The binder covers a mostly helical surface of a DUF4157 domain-containing protein from Planctomycetota, where a stretch of nonpolar side chains is bordered by arginines.

Target sequence: MHSRISQRAWTLWLLTWAAPWSLVGAMFGLLGLATGGGAQRTGRVLEFWGGVPAWILGKMPIAGGASAITLGHVVLARSRPLLDQTRSHEAIHVAQYELLGPFFIPAYLGYSLWLWCVGLDPYFDNPFEKEAYGVSETRAPHQH

Starting sequence of the 75-residue minibinder: QLHSYISIFLGTMIFLHLLIVDLYLYADEVEEVEEEGGGEEAARRIRRLREGHERRVRAYAAAYLRHVAEQLAAA

Computed backbone of the complex, before any changes:
Amino acid sequence: MHSRISQRAWTLWLLTWAAPWSLVGAMFGLLGLATGGGAQRTGRVLEFWGGVPAWILGKMPIAGGASAITLGHVVLARSRPLLDQTRSHEAIHVAQYELLGPFFIPAYLGYSLWLWCVGLDPYFDNPFEKEAYGVSETRAPHQH
Amino acid sequence: QLHSYISIFLGTMIFLHLLIVDLYLYADEVEEVEEEGGGEEAARRIRRLREGHERRVRAYAAAYLRHVAEQLAAA
Repeated sequence: MHSRISQRAWTLWLLTWAAPWSLVGAMFGLLGLATGGGAQRTGRVLEFWGGVPAWILGKMPIAGGASAITLGHVVLARSRPLLDQTRSHEAIHVAQYELLGPFFIPAYLGYSLWLWCVGLDPYFDNPFEKEAYGVSETRAPHQH
Repeated sequence: QLHSYISIFLGTMIFLHLLIVDLYLYADEVEEVEEEGGGEEAARRIRRLREGHERRVRAYAAAYLRHVAEQLAAA
């Protein structure tokens, strides 16, 4: 009894702590549903694919467009297969939002701006993206 | 006027947050019932949970739409 109540309270805190960005994500997710997309829930994450947000993701200035983006506890993906392919990467971003809450995006953008100013890649050299790629690379080559 | 539009934005954020929290708590309660066992009793409890969730969502939506209408009339 008490451990389930404690887990609910902790989860409600995490949902609230990251809520400013989750709510932005939910607005786009609902737009996606209204324009032909789909949705599902995986744990405390709401996942959306398709619709207008999928078109926007395809236009983003990342090589070939973005496959998915995380906003708090919401993941928006271009398609269901791309959602499935990126789920573990985006789950790391969810954890980053759970740690930093509303401050994650300012921190991310601050790092990206600094990287750009020193001639590095604002996305691939960003510590938050390195962490997300590093976890997804656990099957990475070079094991000795 | 600016006051009314800010109030609509904040109301929309609150409404979305209530929907998300209610969905999570409802889903967690359903999972708990399923873990405790199956059968007709479990199905009946899940139906009651679903009906409660749906009733609350309708109430949230009604209150939100009323709030928006009041703010637009005041703008």

The binder's first helix forms the starting interface. Its M13, H17, I20, V21, Y24 and L25 meet the target's leucine-rich stretch, while its D28, E31, E32 and E35 pair with target arginines. All structures and effects on binding here are computed, not measured. Each trial edits the baseline, meaning the best binder design so far.

## Trial 1

What does E32R do to the starting design?

Predicted binding is reduced. Binder E32 forms salt bridges with target R4 and R8, whereas the variant cannot be placed reliably. An arginine here probably replaces attraction with repulsion. The baseline stays.

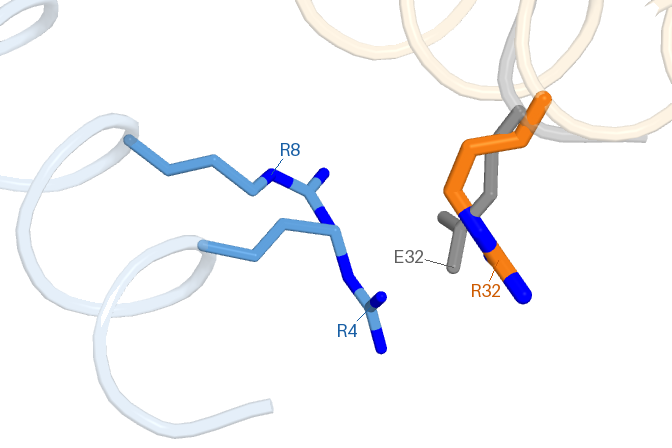
E32R beside target R4 and R8, with the old side chain gray, the new one orange and target residues blue. Only one of the repeated predictions is pictured each time, with dashes for its possible hydrogen bonds; only those that persist from model to model count as bonds in the text.

## Trial 2

How does A27F fare?

It brings a large predicted loss and is dropped. Binder A27 only grazes target R41, and the variant has no dependable pose. The ring may be hard to fit among its present neighbors.

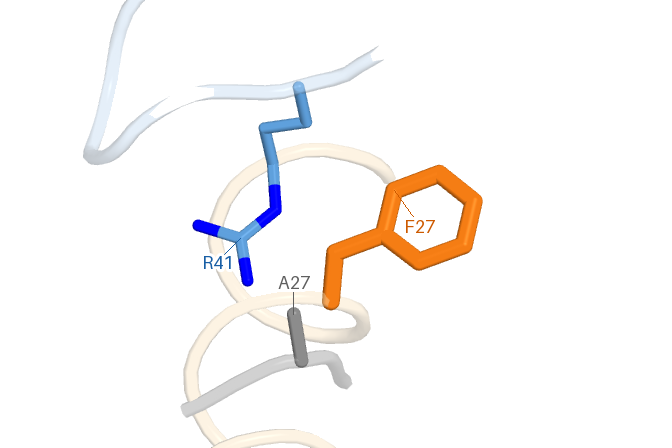
A27F beside target R41.

## Trial 3

What follows from E29W?

Predicted binding is improved. Binder E29 hardly reaches target R8, but tryptophan rests against it, plausibly because a broad aromatic face suits arginine's flat, charged group and long stem. E29W joins the baseline.

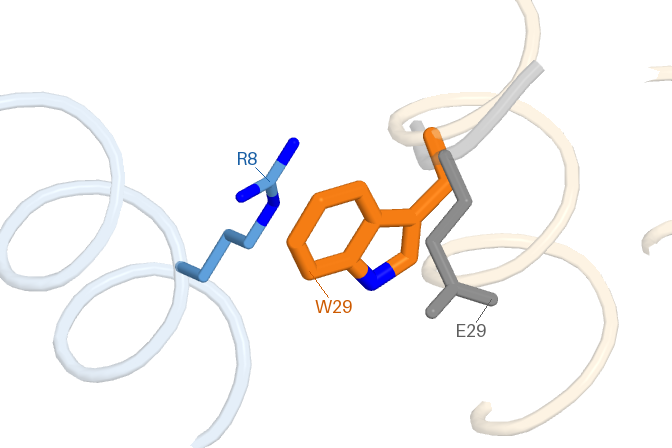
E29W beside target R8.

## Trial 4

What is the effect of D28E/A62E?

The pair gives a large predicted loss. Binder D28 forms salt bridges with target R4 and R8, while A62, on the binder's second helix, has no lasting target contact. The variant's placement is uncertain. Location makes D28E the likelier cause, but this trial cannot separate the edits, and neither is kept.

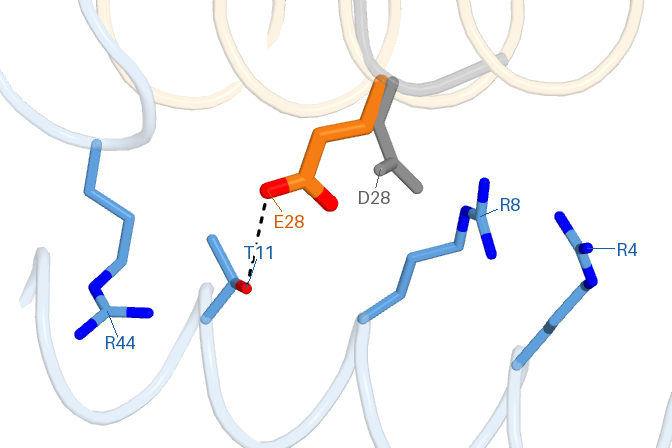
D28E with target R4, R8, T11 and R44.

## Trial 5

How does V21A/E32K compare with the baseline?

Predicted binding is greatly reduced, so both edits are discarded. Binder V21 sits against target L12, and binder E32 touches target R4 and pairs with R8. No reliable pose remains. Alanine may leave a gap, and lysine may repel the arginines.

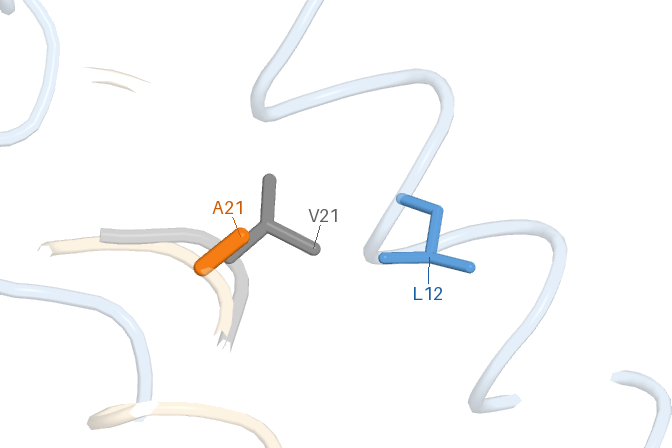
V21A near target L12, with the variant laid onto the earlier design's pose.

## Trial 6

What happens with L23F/Y24F?

Predicted binding is essentially unchanged. Binder L23 only brushes target L46, while F23 lies against R41 and L46. Binder F24 keeps tyrosine's contacts with target L15 and R44 and adds R41, V45 and L46, and binder L25 reaches target R8. More contact does not by itself make a better design, and the baseline stays.

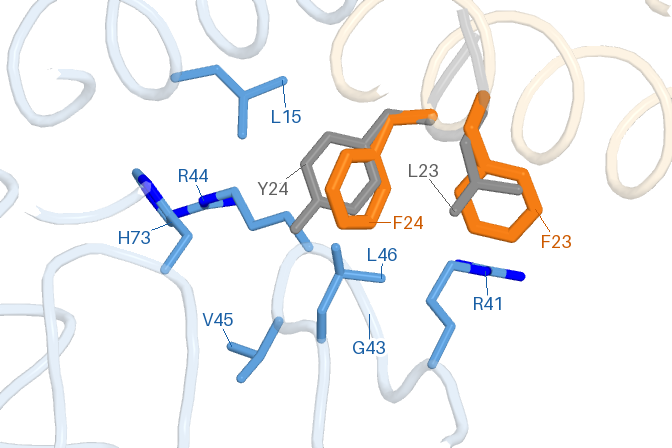
L23F/Y24F with target L15, R41, R44, V45 and L46.

## Trial 7

What does E32W do?

It causes a large predicted loss and is rejected. Binder E32 contacts target R4 and forms a salt bridge with R8, while the variant has no settled placement. Tryptophan helps at binder position 29, but position 32 appears to need the negative charge.

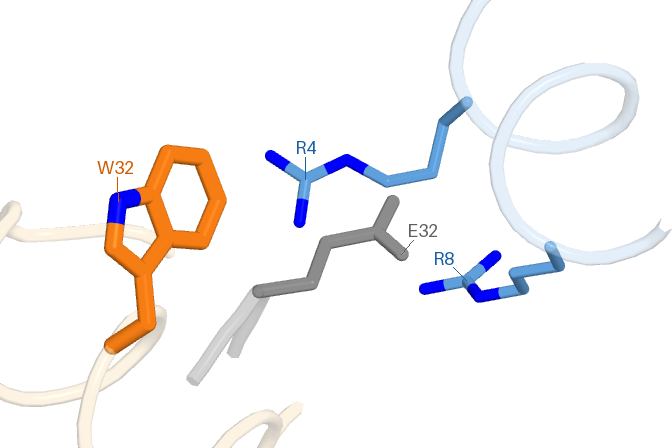
E32W near target R4 and R8, with the variant laid onto the earlier design's pose.

## Trial 8

How does the design respond to L25R?

Predicted binding is sharply reduced. Binder L25 lies against target L12, and with arginine the pose becomes uncertain. A positive charge probably sits poorly against that leucine and near target R8. The binder keeps L25.

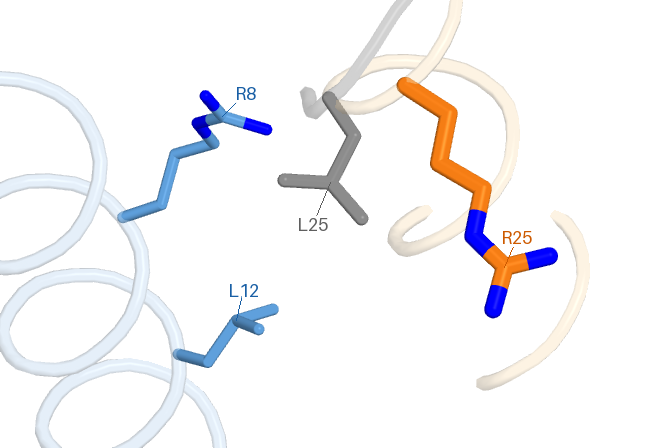
L25R with target R8 and L12.

## Trial 9

What does D28E do alone?

The result is a large predicted loss, so A62E is not needed to explain trial 4. Binder D28 pairs with target R4 and R8, and the variant cannot be positioned with confidence. Since the charge is the same, glutamate's extra length presumably fits badly in this baseline. The edit is not kept.

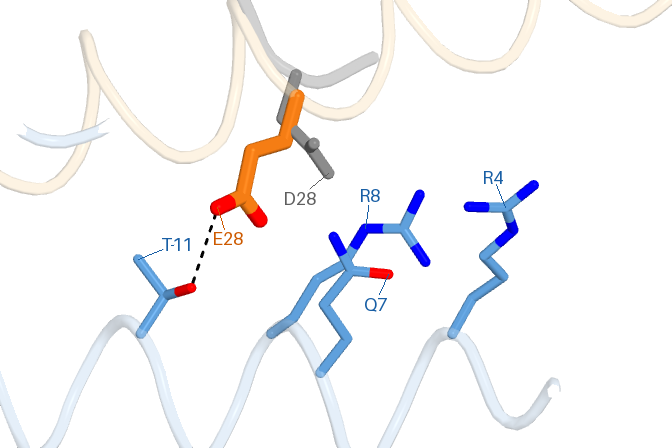
D28E with target R4, Q7, R8 and T11.

## Trial 10

What comes of Y24I/A27F?

A predicted gain follows, and both edits enter the baseline. Binder I24 retains contact with target L15 and R44 and adds R41 and L46, while binder F27 touches target R41 as alanine does.

Elsewhere, binder L16 reaches target L23, binder V21 reaches target L15, and binder L25 moves from target L12 to R8. Salt bridges from binder D28 to target R8 and from binder E35 to target R4 disappear. Because A27F alone is harmful in trial 2, the smaller residue at 24 may be letting the helix settle differently.

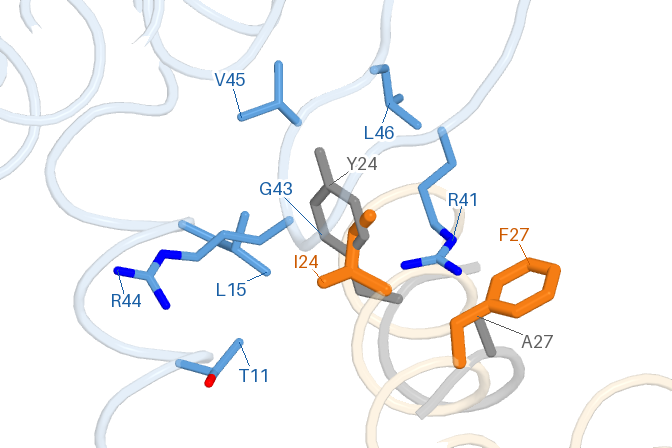
Y24I/A27F with target T11, L15, R41, R44 and L46.

## Trial 11

How does F27A/D28E fare?

Predicted binding is improved, and both edits are carried forward. Binder A27 still touches target R41 without the ring. Binder D28 only skims target T11, whereas E28 lies against R8 and T11, forming a salt bridge with the first and a hydrogen bond with the second.

This design differs from the trial 9 variant only in having I24 instead of Y24. The value of glutamate's reach therefore seems to depend on how position 24 seats the helix.

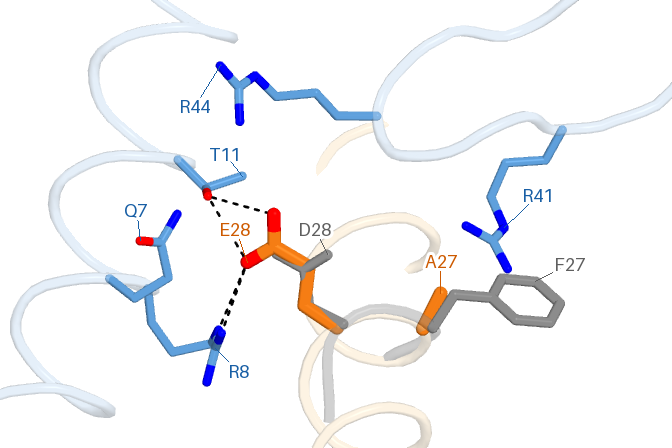
F27A/D28E with target Q7, R8, T11, R41 and R44.

## Trial 12

What is the effect of H17Y/E28D?

The predicted loss is large, and the baseline stays. Binder Y17 preserves histidine's hydrogen bond to target T16 and adds contact with A19. Binder D28, however, scarcely reaches target R8 and T11, losing glutamate's salt bridge and hydrogen bond. The contacts point to the shorter acid, though tyrosine may share the blame.

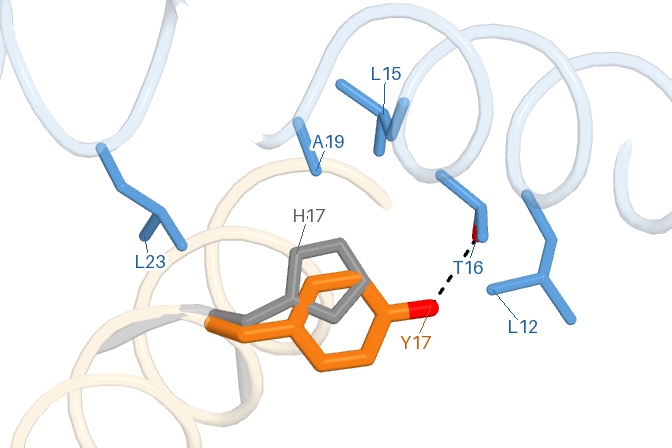
H17Y with target L12, L15, T16, A19 and L23.

## Trial 13

What happens with I20L/E32M?

Predicted binding is greatly reduced, and neither edit is kept. Binder I20 meets target L46 and binder E32 pairs with target R4 and R8, but the variant lacks a trustworthy pose. Losing the charge is a plausible cause, with the change of shape at 20 untested alone.

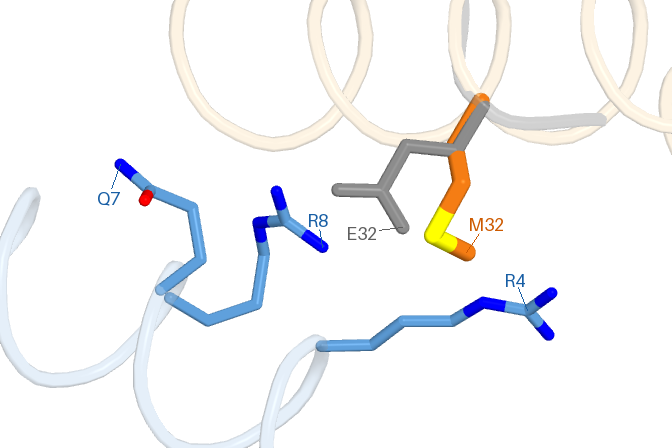
E32M near target R4, Q7 and R8, with the variant laid onto the earlier design's pose.

## Trial 14

How does V21A/L25K compare?

It gives a large predicted loss and is set aside. Binder V21 nestles against target L12 and L15, and binder L25 against target R8 and T11. The variant's pose is unresolved. Less nonpolar surface and a positive charge near target R8 could both contribute, echoing trials 5 and 8.

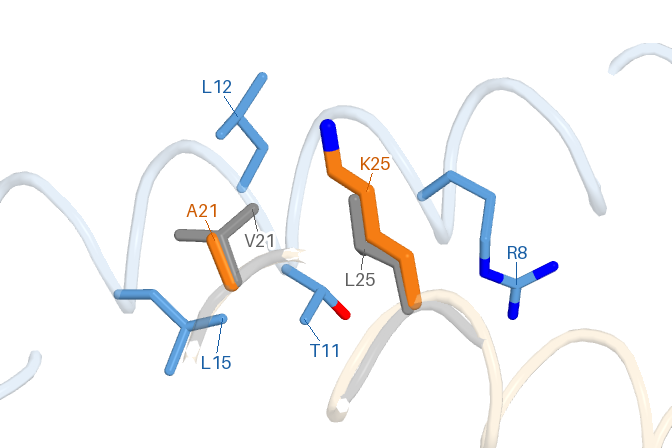
V21A/L25K near target R8, T11, L12 and L15, with the variant laid onto the earlier design's pose.

## Trial 15

What follows from M13F/E32R?

Predicted binding is strongly reduced, so the baseline holds. The binder adopts a different pose: its position 13 leaves target L23 and M27 for a glancing contact with Y111, and its position 32 loses target R4 and R8 without finding a steady partner. Charge reversal may drive the move, but M13F could also contribute.

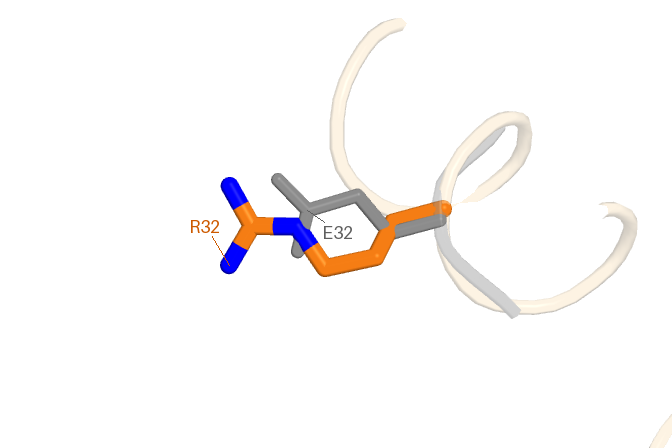
E32R, with the old binder laid onto the new pose and no target residue close enough to draw.

## Trial 16

What does H17Y/E28V do?

It produces a large predicted loss and is dropped. Binder H17 hydrogen-bonds to target T16, and binder E28 engages target R8 and T11. The variant cannot be placed reliably. Valine can make neither of glutamate's polar interactions, a likely factor, while tyrosine's part remains unclear.

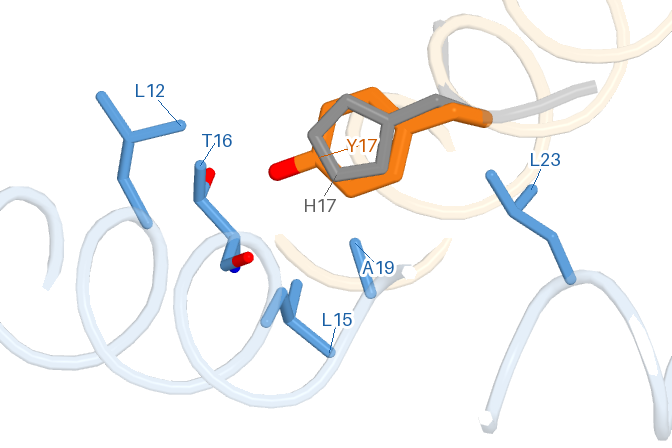
H17Y near target L12, L15, T16, A19 and L23, with the variant laid onto the earlier design's pose.

## Trial 17

How does the design respond to M13W/W29D?

Predicted binding is reduced, and neither edit stays. Binder W13 keeps methionine's contact with target L23 but loses M27, while binder H17 gains contact with target L23. Binder D29 trades tryptophan's contact with target R4 and R8 for a salt bridge to R8, as binder E28 and E32 lose theirs to that arginine. The added acid may simply compete for an occupied partner.

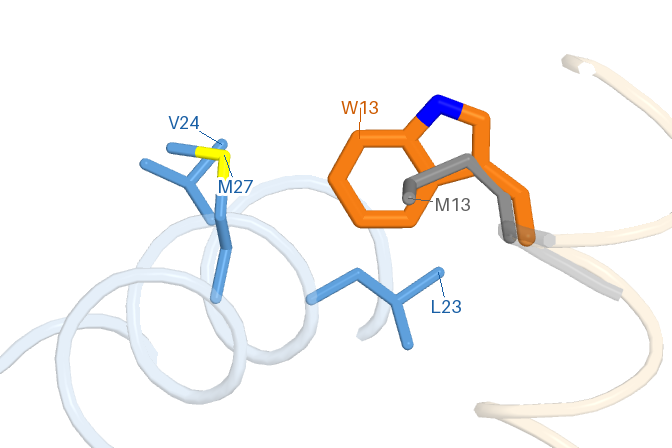
M13W with target L23, V24 and M27.

## Trial 18

What comes of H17Y/I24Y?

A large predicted loss leaves the baseline in place. Binder Y17 keeps the hydrogen bond to target T16 but now leans on A19 and L23. Binder Y24 touches target T11 in place of R41, binder V21 loses target L12 and L15, and binder L25 loses target R8. A regained salt bridge from binder E35 to target R4 does not compensate. Either larger ring, or both, may lift the middle of the helix away.

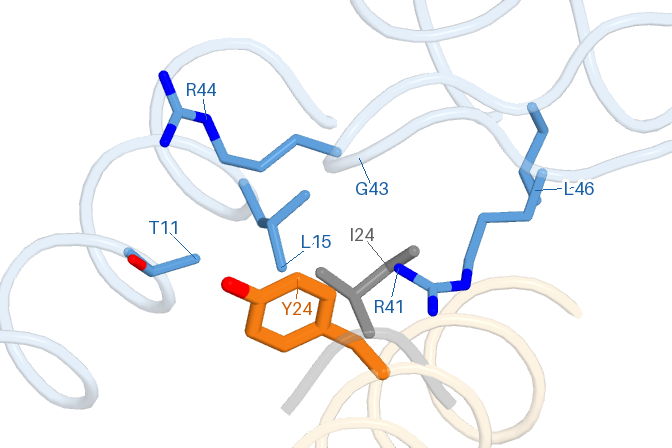
I24Y with target T11, L15, R41, R44 and L46.

## Trial 19

What is the effect of E28Q/E32Q?

Predicted binding is greatly reduced, and the edits are rejected. Binder E28 pairs with target R8, and binder E32 with target R4 and R8. The variant takes another pose, in which neither glutamine has a lasting target contact. Glutamine is about glutamate's size but neutral, which suggests that charge matters at one or both positions.

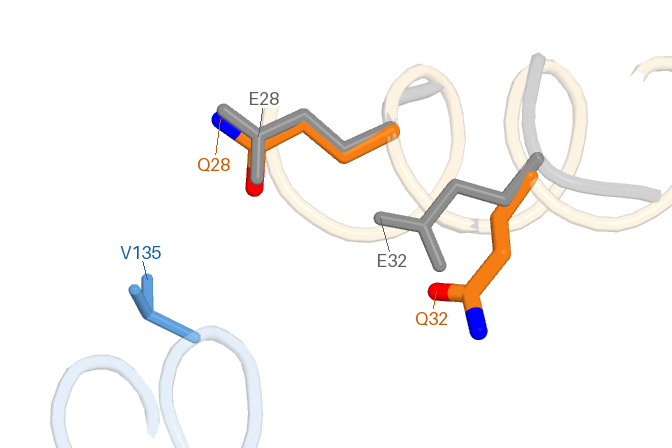
E28Q/E32Q with target V135, with the old binder laid onto the new pose.

## The final design

The best design comes from trial 11: QLHSYISIFLGTMIFLHLLIVDLILYAEWVEEVEEEGGGEEAARRIRRLREGHERRVRAYAAAYLRHVAEQLAAA

It carries Y24I/D28E/E29W, giving a large predicted gain over the start and a confidently modelled interface.

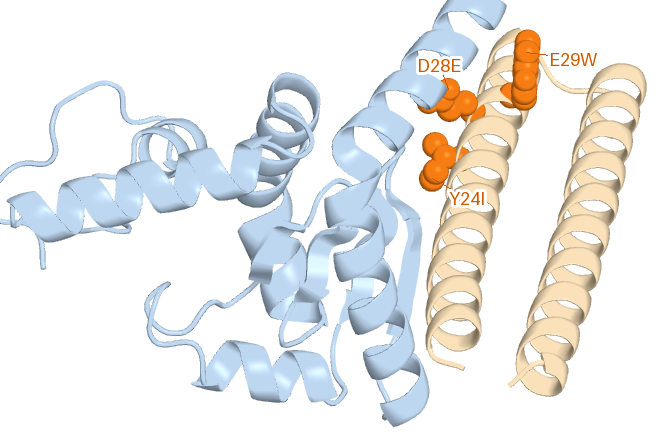
The final complex, with the target pale blue, the binder pale orange and side chains that differ from the start as orange spheres.

## What this target wants

The predictions favor a helix with a largely nonpolar stretch followed by an acidic one. In the first, binder M13 covers target L23 and M27, binder I20 meets target L46, and binder V21 meets target L12 and L15, while binder H17 hydrogen-bonds to target T16. Edits at these positions always come paired with others, so their individual needs are less certain. Leucine suits binder position 25, and alanine suffices at 27.

Around target R4 and R8, the predictions favor binder glutamates at 28 and 32 and tryptophan at 29, with E28 paying off alongside the compact I24 but not Y24. Binder E31 and E36 add salt bridges to target R41 and R4, respectively.

The predictions disfavor positive charge at binder positions 25 and 32, and designs that remove the acid at 28 or 32. Designs with alanine at 21, tyrosine at 17 or an aromatic residue at 13 also show predicted losses, though always with a second edit that could be responsible.